Interviewer: Which surface of the target does this nanobody cover?

Designer: The target is Cse2/CasB, a type I-E CRISPR-associated protein from Hyphomicrobiales. The binder covers a loop near its N-terminus, a second loop carrying charged side chains, and a helical patch toward the C-terminus. The structures, and every gain, loss or tie discussed here, are computed estimates rather than measurements.

Interviewer: The target sequence is: MPSDEKEITPTLGEAIGRLASAMLRLAPGELARLRRMQADGPGELIFWKLAISCGLRTDDKGMELVRIMAILAPKGEPGSRTQFHNFEQSFGTKLAETQYSEKRLSRFLELQFEERAEALERMARWLRARGGTPVNCRDIACLLFSGDVKYARTLAESYYREFDKDPKKDAAA

The starting binder is: QVQLVESGGGLVQPGRSLRLSCAASGYIGTIYRMAWYRQAPGKQRELVASIISDGITNYADSVKGRFTISRDNGKNTVYLQMNSLKPEDTAVYYCNVDMLDYWGQGTQVTVSS

This is the structural model for those sequences.
């Protein structure tokens, strides 16, 4: 007679995966509201439903992550959307593949932690515009949630491993 | 680099109390959520209690009324006051911040007659 005495909280990866799946099912108006949501305000009702059900933090960082993911999500009706999140497609690799420049990356790496949210939003818009999805949204969340230097180093490492395969990518800008 | 150091475990008789603490170092920014998890031999790690920055707490049903989580934001430290301990509370206890994949060595709590 097992009783469910065990309580399992999602890991960040599990929360991200649940959130990405749920966002594919949102109405276009709901995604649009999330893309415009101000992280310093009360938040959209759909944000609260998603964050609570997926086990995501509900502060300004949670709102900013959801906004960034909504930017990455495909527009259009729920039934026609492909997944925009993939744990195997690192953020640094996707930036390099889409020819995000070294100068832009360098500016990001020099930012104070508090300045990352706006920059990550711009990087998400870059990826969306250039077919840079799917992308590992957990990589983005870690950079947004923590100033630990290891996340910045991981971003740079994955970028340059991909970037060094084609040193003339910046010529296409 | 973020490091989590748990302490305060030990061997106690049923009905007694322990107070665990965990200090987070190397974290840049405000820690939103601090939590305690536990893992008994052969079982998966499970949430025991969590507390967010505005003081809202959440507890596993099995510990409600017996355990109290608290935090000291100035020291980035979380505490777990464990009262009325039972043998089923025996586990290694771990702290966690912001659901990030940082885990220390944990602290052993053994409740045995």
């Amino acid at each position: 007679m097992p009783s469910d005495e065990k309580e399992i909280t999602p890991t960040l990866g599990e929360a991200i995966g649940r959130l990405a799946s749920a966002m594919l099912r949102l109405a276009p108006g709901e995604l649009a509201r999330l893309r415009r949501m101000q992280a310093d305000g009360p938040g959209e009702l759909i944000f609260w439903k998603l964050a609570i059900s997926c086990g995501l933090r509900t502060d300004d960082k949670g709102m900013e992550l959801v906004r960034i993911m909504a930017i990455l999500a495909p527009k259009g009706e729920p039934g026609s959307r492909t997944q925009f999140h993939n744990f195997e497609q690192s953020f640094g690799t996707k930036l390099a593949e889409t020819q995000y420049s070294e100068k832009r990356l360098s500016r990001f790496l020099e930012l104070q932690f508090e300045e990352r949210a706006e920059a990550l939003e711009r990087m998400a818009r870059w990826l969306r515009a250039r077919g840079g999805t799917p992308v590992n949204c957990r990589d983005i969340a870690c950079l947004l949630f923590s100033g630990d230097v290891k996340y910045a180093r991981t971003l740079a490492e994955s970028y340059y491993r991909e970037f060094d395969k084609d040193p003339k990518k910046d010529a296409a800008a | 680099q973020v490091q989590l150091v748990e302490s305060g475990g030990g061997l106690v008789q049923p009905g007694r109390s322990l107070r665990l603490s965990c200090a987070a170092s190397g974290y840049i920014g405000t820690i939103y959520r601090m939590a305690w998890y536990r893992q008994a031999p052969g079982k998966q790690r499970e949430l025991v209690a969590s507390i967010i920055s505005d003081g809202i707490t959440n507890y596993a049903d099995s510990v409600k009324g017996r355990f109290t989580i608290s935090r000291d934001n100035g020291k980035n430290t979380v505490y777990l006051q464990m009262n009325s301990l039972k043998p089923e509370d025996t586990a290694v206890y771990y702290c966690n911040v912001d659901m990030l994949d940082y885990w220390g060595q944990g602290t052993q709590v053994t409740v045995s007659s």

Numbering runs sequentially along each chain, without an antibody scheme. Each trial makes replacements in the working design, the best binder so far. What comes of Tyr27 to Arg with Tyr32 to Lys?

Designer: Predicted binding is much weaker, with no reliable pose. In the starting binder's CDR1, Tyr27 hydrogen-bonds to the backbone of the target's Phe145. Tyr32 rests against the target's Arg57 and Asp59 and hydrogen-bonds to its Thr58. Two rings give way to flexible, positive chains, one beside a target arginine. Lost packing or repulsion could be responsible.

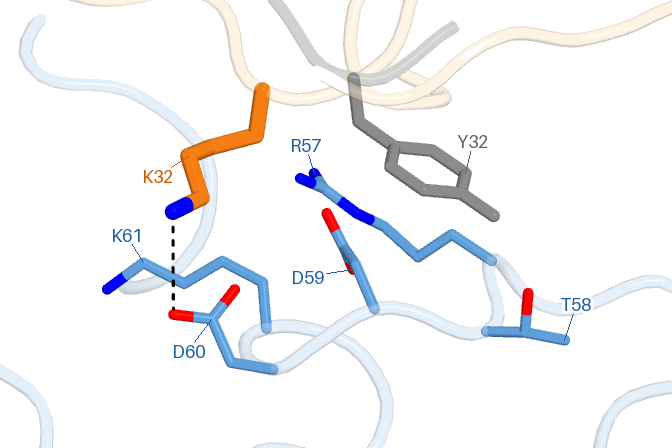
Tyr32 to Lys near the target's Arg57, Thr58 and Asp59, with the old side chain gray, the new one orange and target residues blue. Throughout, dashed lines are the polar contacts of just the one model drawn; the text counts only contacts that most of the models share.

Interviewer: What about Tyr102 to Thr on its own?

Designer: The calculation strongly disfavors it and cannot place the binder with confidence. Tyr102, in CDR3, lies against the target's Lys150 and Tyr151 and hydrogen-bonds to its Asp148 and Tyr151. Threonine keeps a hydroxyl but probably lacks the reach and flat surface to cover that patch.

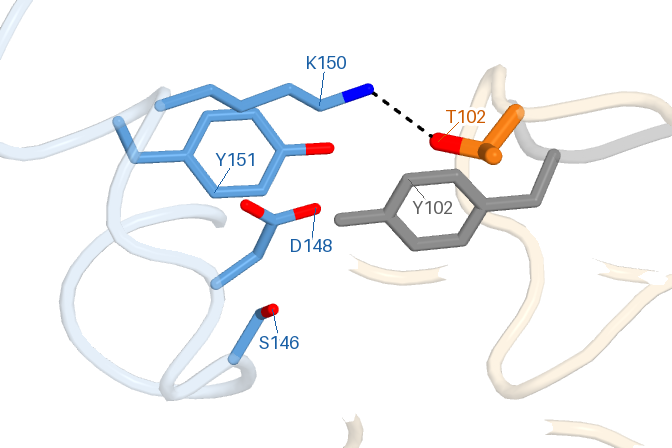
Tyr102 to Thr beside the target's Asp148, Lys150 and Tyr151.

Interviewer: And Tyr27 to Asp with Thr30 to Glu?

Designer: That pair comes out far behind in the prediction, without a dependable pose. Thr30, also in CDR1, only grazes the target's Arg57, so a glutamate might seem a natural partner. But aspartate at 27 is short and cannot donate the hydrogen bond that tyrosine gives the target's Phe145 backbone. That loss could outweigh any attraction, though the two effects are not separated.

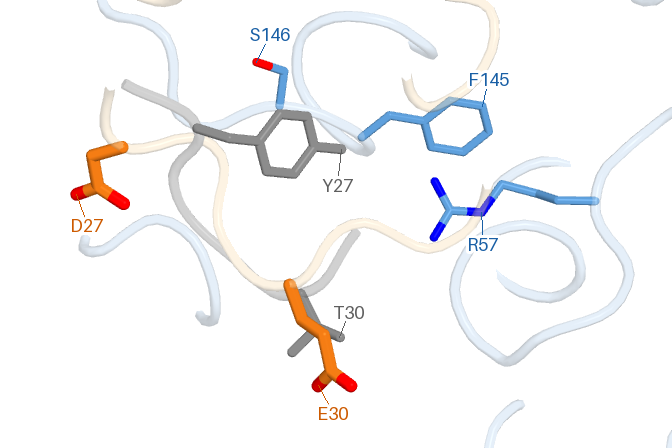
Tyr27 to Asp and Thr30 to Glu, with the target's Arg57, Phe145 and Ser146.

Interviewer: How does Tyr32 to Ala with Leu100 to Phe fare?

Designer: It is computed to be very unfavorable, and the binding arrangement becomes uncertain. Alanine removes the ring and hydroxyl that meet the target's Arg57 to Asp59 loop. Leu100, in CDR3, sits against Cys142 on a target helix, where phenylalanine may be too bulky. Either replacement could explain the result.

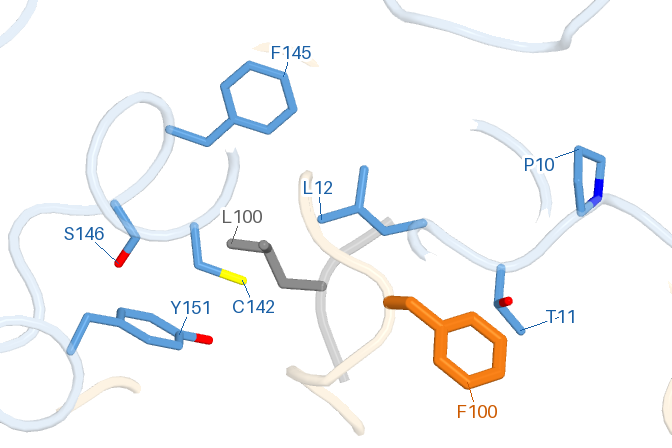
Leu100 to Phe laid onto the working design's pose, near the target's Cys142, Phe145 and Tyr151.

Interviewer: Next is Tyr27 to Leu with Asp98 to Gly.

Designer: Predicted binding drops sharply, and no convincing complex emerges. Leucine has no hydroxyl for the target's Phe145 backbone, while glycine deletes the salt bridge from Asp98, in CDR3, to the target's Arg57. Tyr27 has now given way to positive, negative and hydrophobic residues, but always alongside another replacement, so its importance remains an inference.

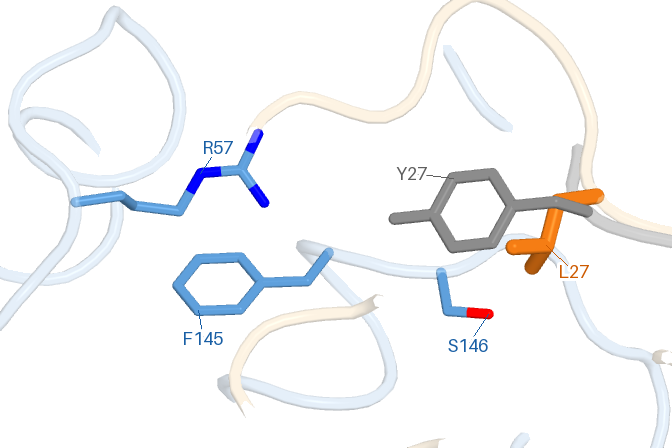
Tyr27 to Leu laid onto the working design's pose, with the target's Arg57, Phe145 and Ser146.

Interviewer: What happens with Ser53 to Ile and Tyr102 to Phe?

Designer: Predicted binding is stronger, and both enter the working design. Phe102 gives up the tyrosine's hydrogen bonds but packs against the target's Asp148, Lys150 and Tyr151. Nearby, the binder's Leu100 gains contact with the target's Tyr151, and the backbone of the binder's Asp101 hydrogen-bonds to the target's Lys150. Together with the threonine result, this suggests that the ring matters more than the hydroxyl. Position 53, in CDR2, has no lasting contact before or after, though it could contribute indirectly.

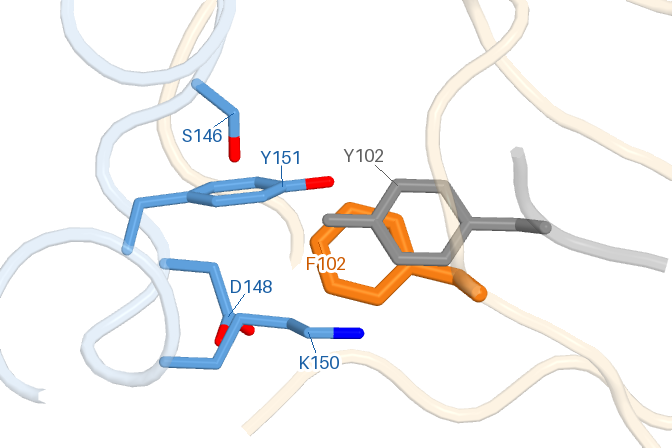
Tyr102 to Phe among the target's Ser146, Asp148, Lys150 and Tyr151.

Interviewer: Where does Arg33 to Phe with Ile52 to Thr land?

Designer: Far behind in the prediction, with the pose unresolved. Arg33, in CDR1, only brushes the target's Thr9 and Gly55, and Ile52, in CDR2, has no consistent target contact. Such sparse contacts do not explain so large a loss.

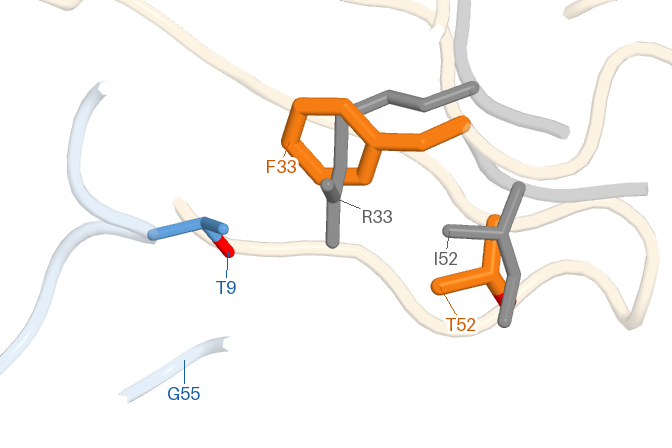
Arg33 to Phe and Ile52 to Thr, with the target's Thr9 and Gly55.

Interviewer: And Ile52 to Thr alone?

Designer: This is favored by the calculation and joins the working design. Thr52 makes no steady contact either, but the binder's Ser50 now hydrogen-bonds to the target's Thr9, and its Asn58 meets the target's Glu7. The smaller, more polar residue may let CDR2 settle against the target's N-terminal loop. This also points to Arg33 to Phe as the damaging replacement in the previous trial, despite the arginine's light contact.

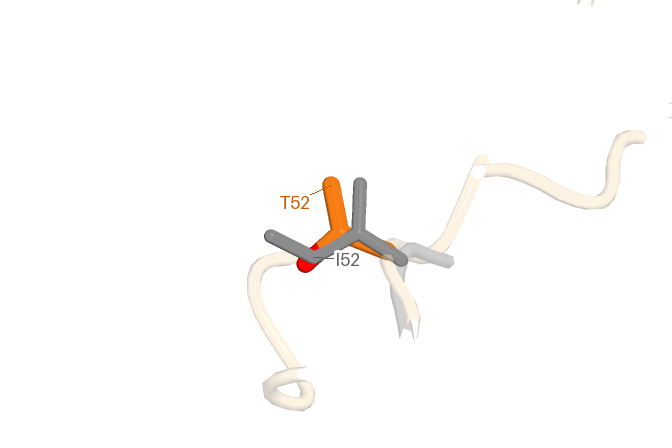
Ile52 to Thr, with no target residue close enough to be drawn.

Interviewer: What does Met99 to Gly with Phe102 to Tyr do?

Designer: It is computed to be unfavorable. Met99, in CDR3, packs against the target's Thr9, whereas Gly99 makes a backbone-to-backbone hydrogen bond with the target's Leu12. Tyr102 regains a hydrogen bond to the target's Asp148, and the binder's Arg33 adds one to the target's Gly55 backbone. However, the binder's Leu100 loses the target's Tyr151, and its Asn58 loses the target's Glu7. Extra hydrogen bonds do not ensure a gain, perhaps because packing suffers here.

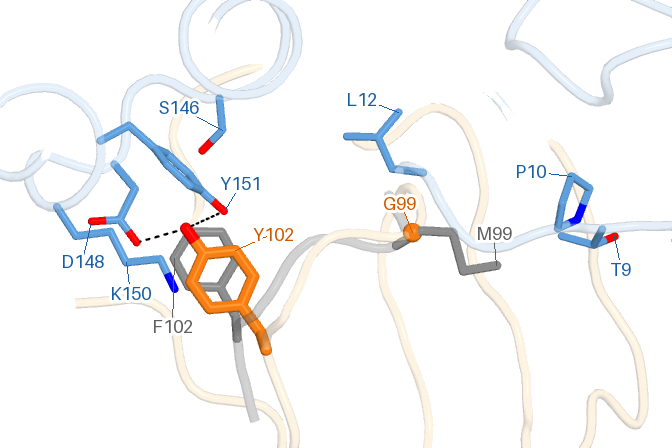
Met99 to Gly and Phe102 to Tyr, with the target's Thr9, Leu12, Asp148, Lys150 and Tyr151.

Interviewer: How about Asp98 to Glu with Met99 to Glu?

Designer: Predicted binding is far weaker. Glu98 keeps the salt bridge to the target's Arg57. Glu99 trades methionine's packing for glancing contact with the target's Thr9, Pro10, Leu12 and Arg138, and the binder's Asn58 again loses the target's Glu7. A charge without a firm partner may be costly at 99, or the longer acid at 98 may shift CDR3.

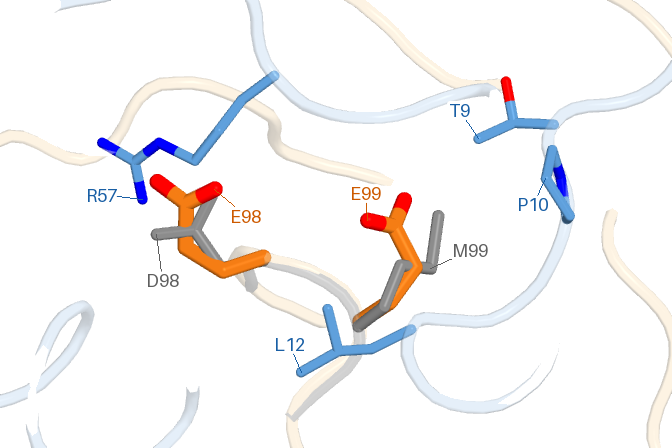
Asp98 to Glu and Met99 to Glu, near the target's Thr9, Pro10, Leu12 and Arg57.

Interviewer: What is the effect of Asp54 to Asn?

Designer: Predicted binding is essentially unchanged, so the working design stays. Neither residue at this CDR2 position holds a contact with the target. The binder's Asn58 loses its packing against the target's Glu7 here too, which suggests that this contact counts for little.

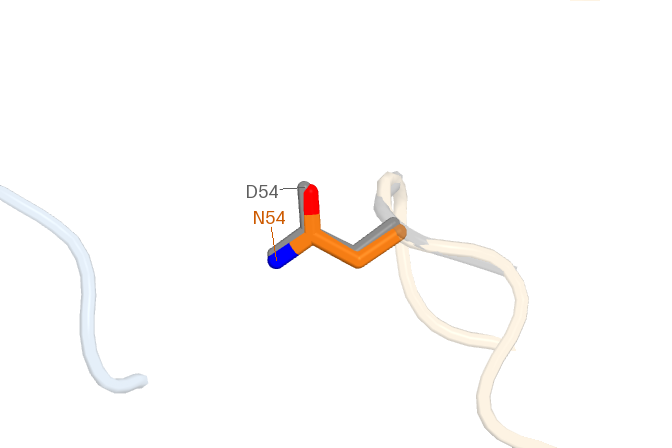
Asp54 to Asn, with no target residue near enough to show.

Interviewer: Now Tyr32 to Phe with Ser50 to Leu.

Designer: The pair is heavily disfavored by the calculation, which finds no trustworthy pose. Each replacement removes a hydroxyl in use: the binder's Tyr32 hydrogen-bonds to the target's Thr58, and its Ser50, in CDR2, to the target's Thr9. Leucine also adds bulk. Keeping the ring accompanied a gain at 102, but here it is not enough, at least alongside Leu50.

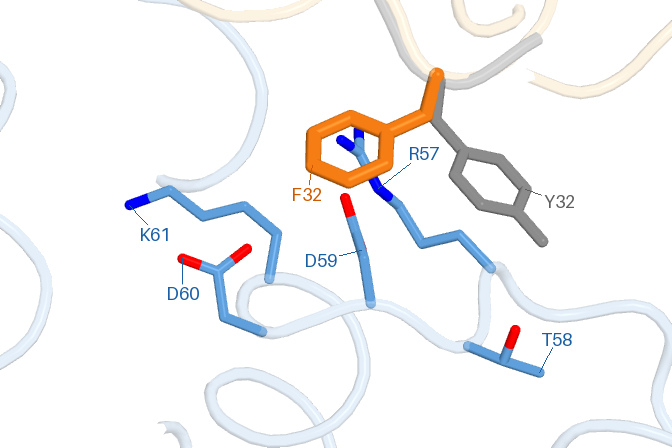
Tyr32 to Phe laid onto the working design's pose, beside the target's Arg57, Thr58 and Asp59.

Interviewer: And Ile28 to Tyr with Asp98 to Glu?

Designer: They come out far behind in the prediction. Tyr28, in CDR1, keeps isoleucine's packing on the target's Phe113 and Gly147 and its backbone bond to that glycine, and adds a hydrogen bond to the target's Glu114. Glu98 still pairs with the target's Arg57, and the binder's Met99 gains contact with the target's Thr11. These contacts leave the loss unexplained. Both trials with Glu98 fare badly, which casts suspicion on its extra length without isolating it.

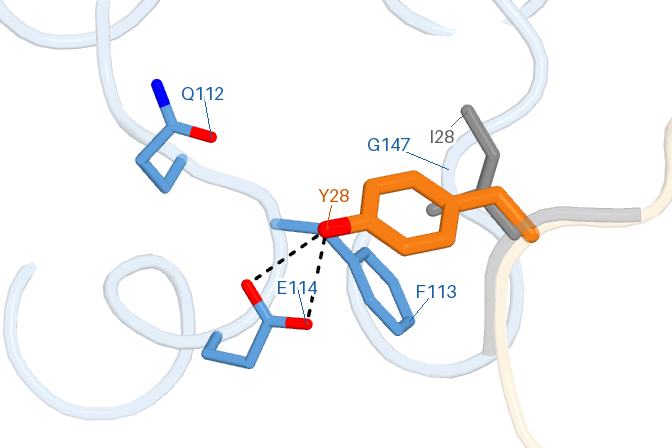
Ile28 to Tyr near the target's Phe113, Glu114 and Gly147.

Interviewer: What about Leu100 to Ile with Phe102 to Met?

Designer: That is computed to be highly unfavorable, with no secure placement of the binder. Leu100 fits against the target's Cys142 and Tyr151, and Phe102 against its Asp148, Lys150 and Tyr151. Both replacements stay hydrophobic, but isoleucine branches closer to the backbone and methionine has no flat ring. The patch seems to select for shape at one or both positions.

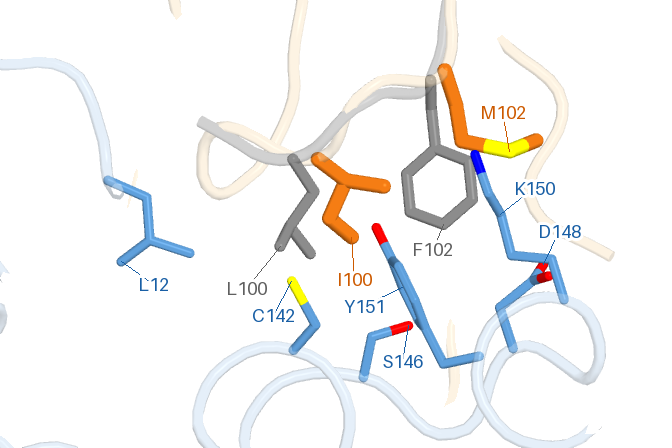
Leu100 to Ile and Phe102 to Met laid onto the working design's pose, with the target's Cys142, Asp148, Lys150 and Tyr151.

Interviewer: How does Asp54 to Asn do together with Met99 to Gly?

Designer: The combination comes out ahead in the prediction and becomes the working design. Asn54 still has no regular contact. Position 99 exchanges packing on the target's Thr9 for a backbone hydrogen bond to its Arg138, and the binder's Asp101 gains a salt bridge to that same arginine. Since Asn54 alone was neutral, glycine is the likely source, perhaps letting CDR3 bend toward the helix. Its benefit appears to depend on context, as the earlier variant with Gly99, Tyr102 and Asp54 fell behind.

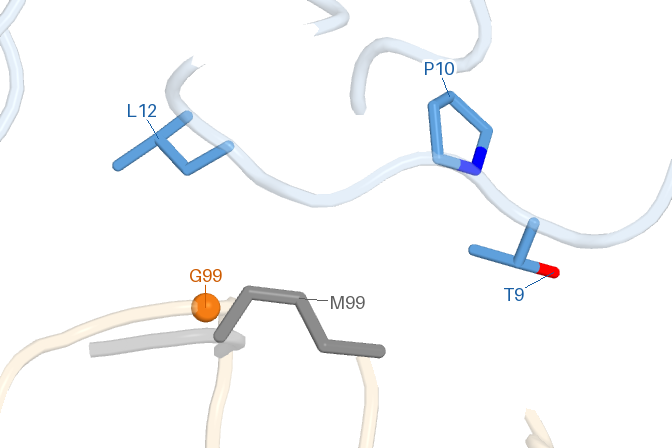
Met99 to Gly near the target's Thr9, Pro10 and Leu12.

Interviewer: And Asp101 to Trp?

Designer: Predicted binding is much weaker, and the pose is no longer well defined. Tryptophan cannot form the salt bridge to the target's Arg138. Its bulk may also disturb this stretch of CDR3, where Asp101's backbone hydrogen-bonds to the target's Lys150 and Tyr151.

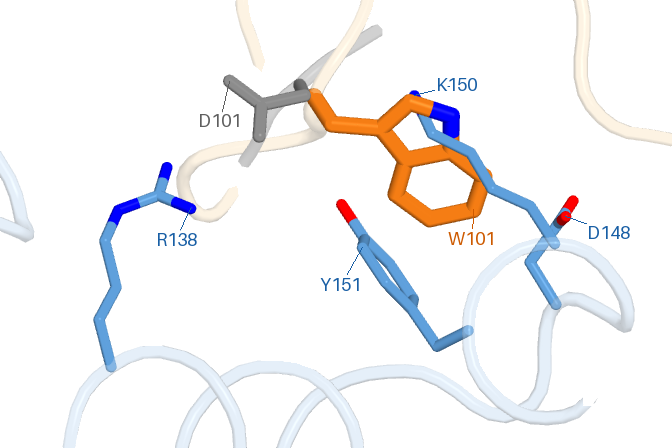
Asp101 to Trp laid onto the working design's pose, with the target's Arg138, Asp148, Lys150 and Tyr151.

Interviewer: Which design is best overall?

Designer: The one carrying Ile52 to Thr, Ser53 to Ile, Asp54 to Asn, Met99 to Gly and Tyr102 to Phe. It comes out far ahead of the start in the prediction, with a confidently modelled interface.

Its sequence is: QVQLVESGGGLVQPGRSLRLSCAASGYIGTIYRMAWYRQAPGKQRELVASITINGITNYADSVKGRFTISRDNGKNTVYLQMNSLKPEDTAVYYCNVDGLDFWGQGTQVTVSS

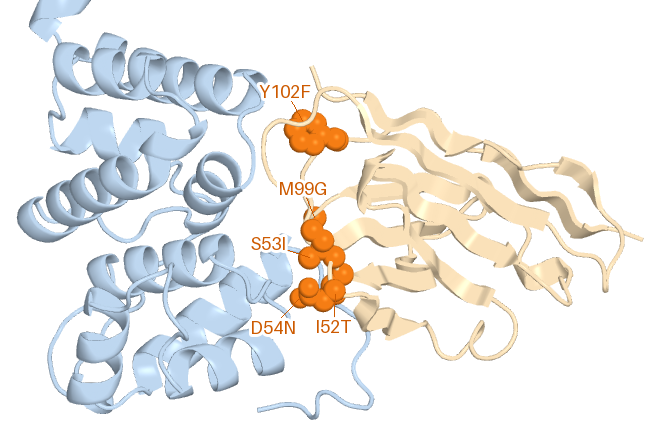
The whole final complex, with the target pale blue, the binder pale orange and side chains that differ from the start as orange spheres.

Interviewer: So what does this target want from a binder?

Designer: In CDR3, the predictions favor short acids at 98 and 101, facing the target's Arg57 and Arg138, with a flexible glycine at 99. They favor leucine at 100 and a phenylalanine ring at 102 to cover the target's patch around Cys142, Lys150 and Tyr151.

In CDR1, they favor keeping tyrosines at 27 and 32 for hydrogen bonds to the target's Phe145 backbone and Thr58, and isoleucine at 28 against its Phe113 and Gly147. Arginine stays at 33, which in the final model reaches the target's Thr9 and Gly55 backbone. In CDR2, they favor serine at 50 for the target's Thr9, and threonine at 52, although it makes no steady contact itself.

The clearest things to avoid are phenylalanine at 33, tryptophan at 101 and a small residue such as threonine at 102. Glutamate at 98 or 99, replacement of either CDR1 tyrosine and reshaping of Leu100 also look unfavorable, though that evidence comes only from paired replacements.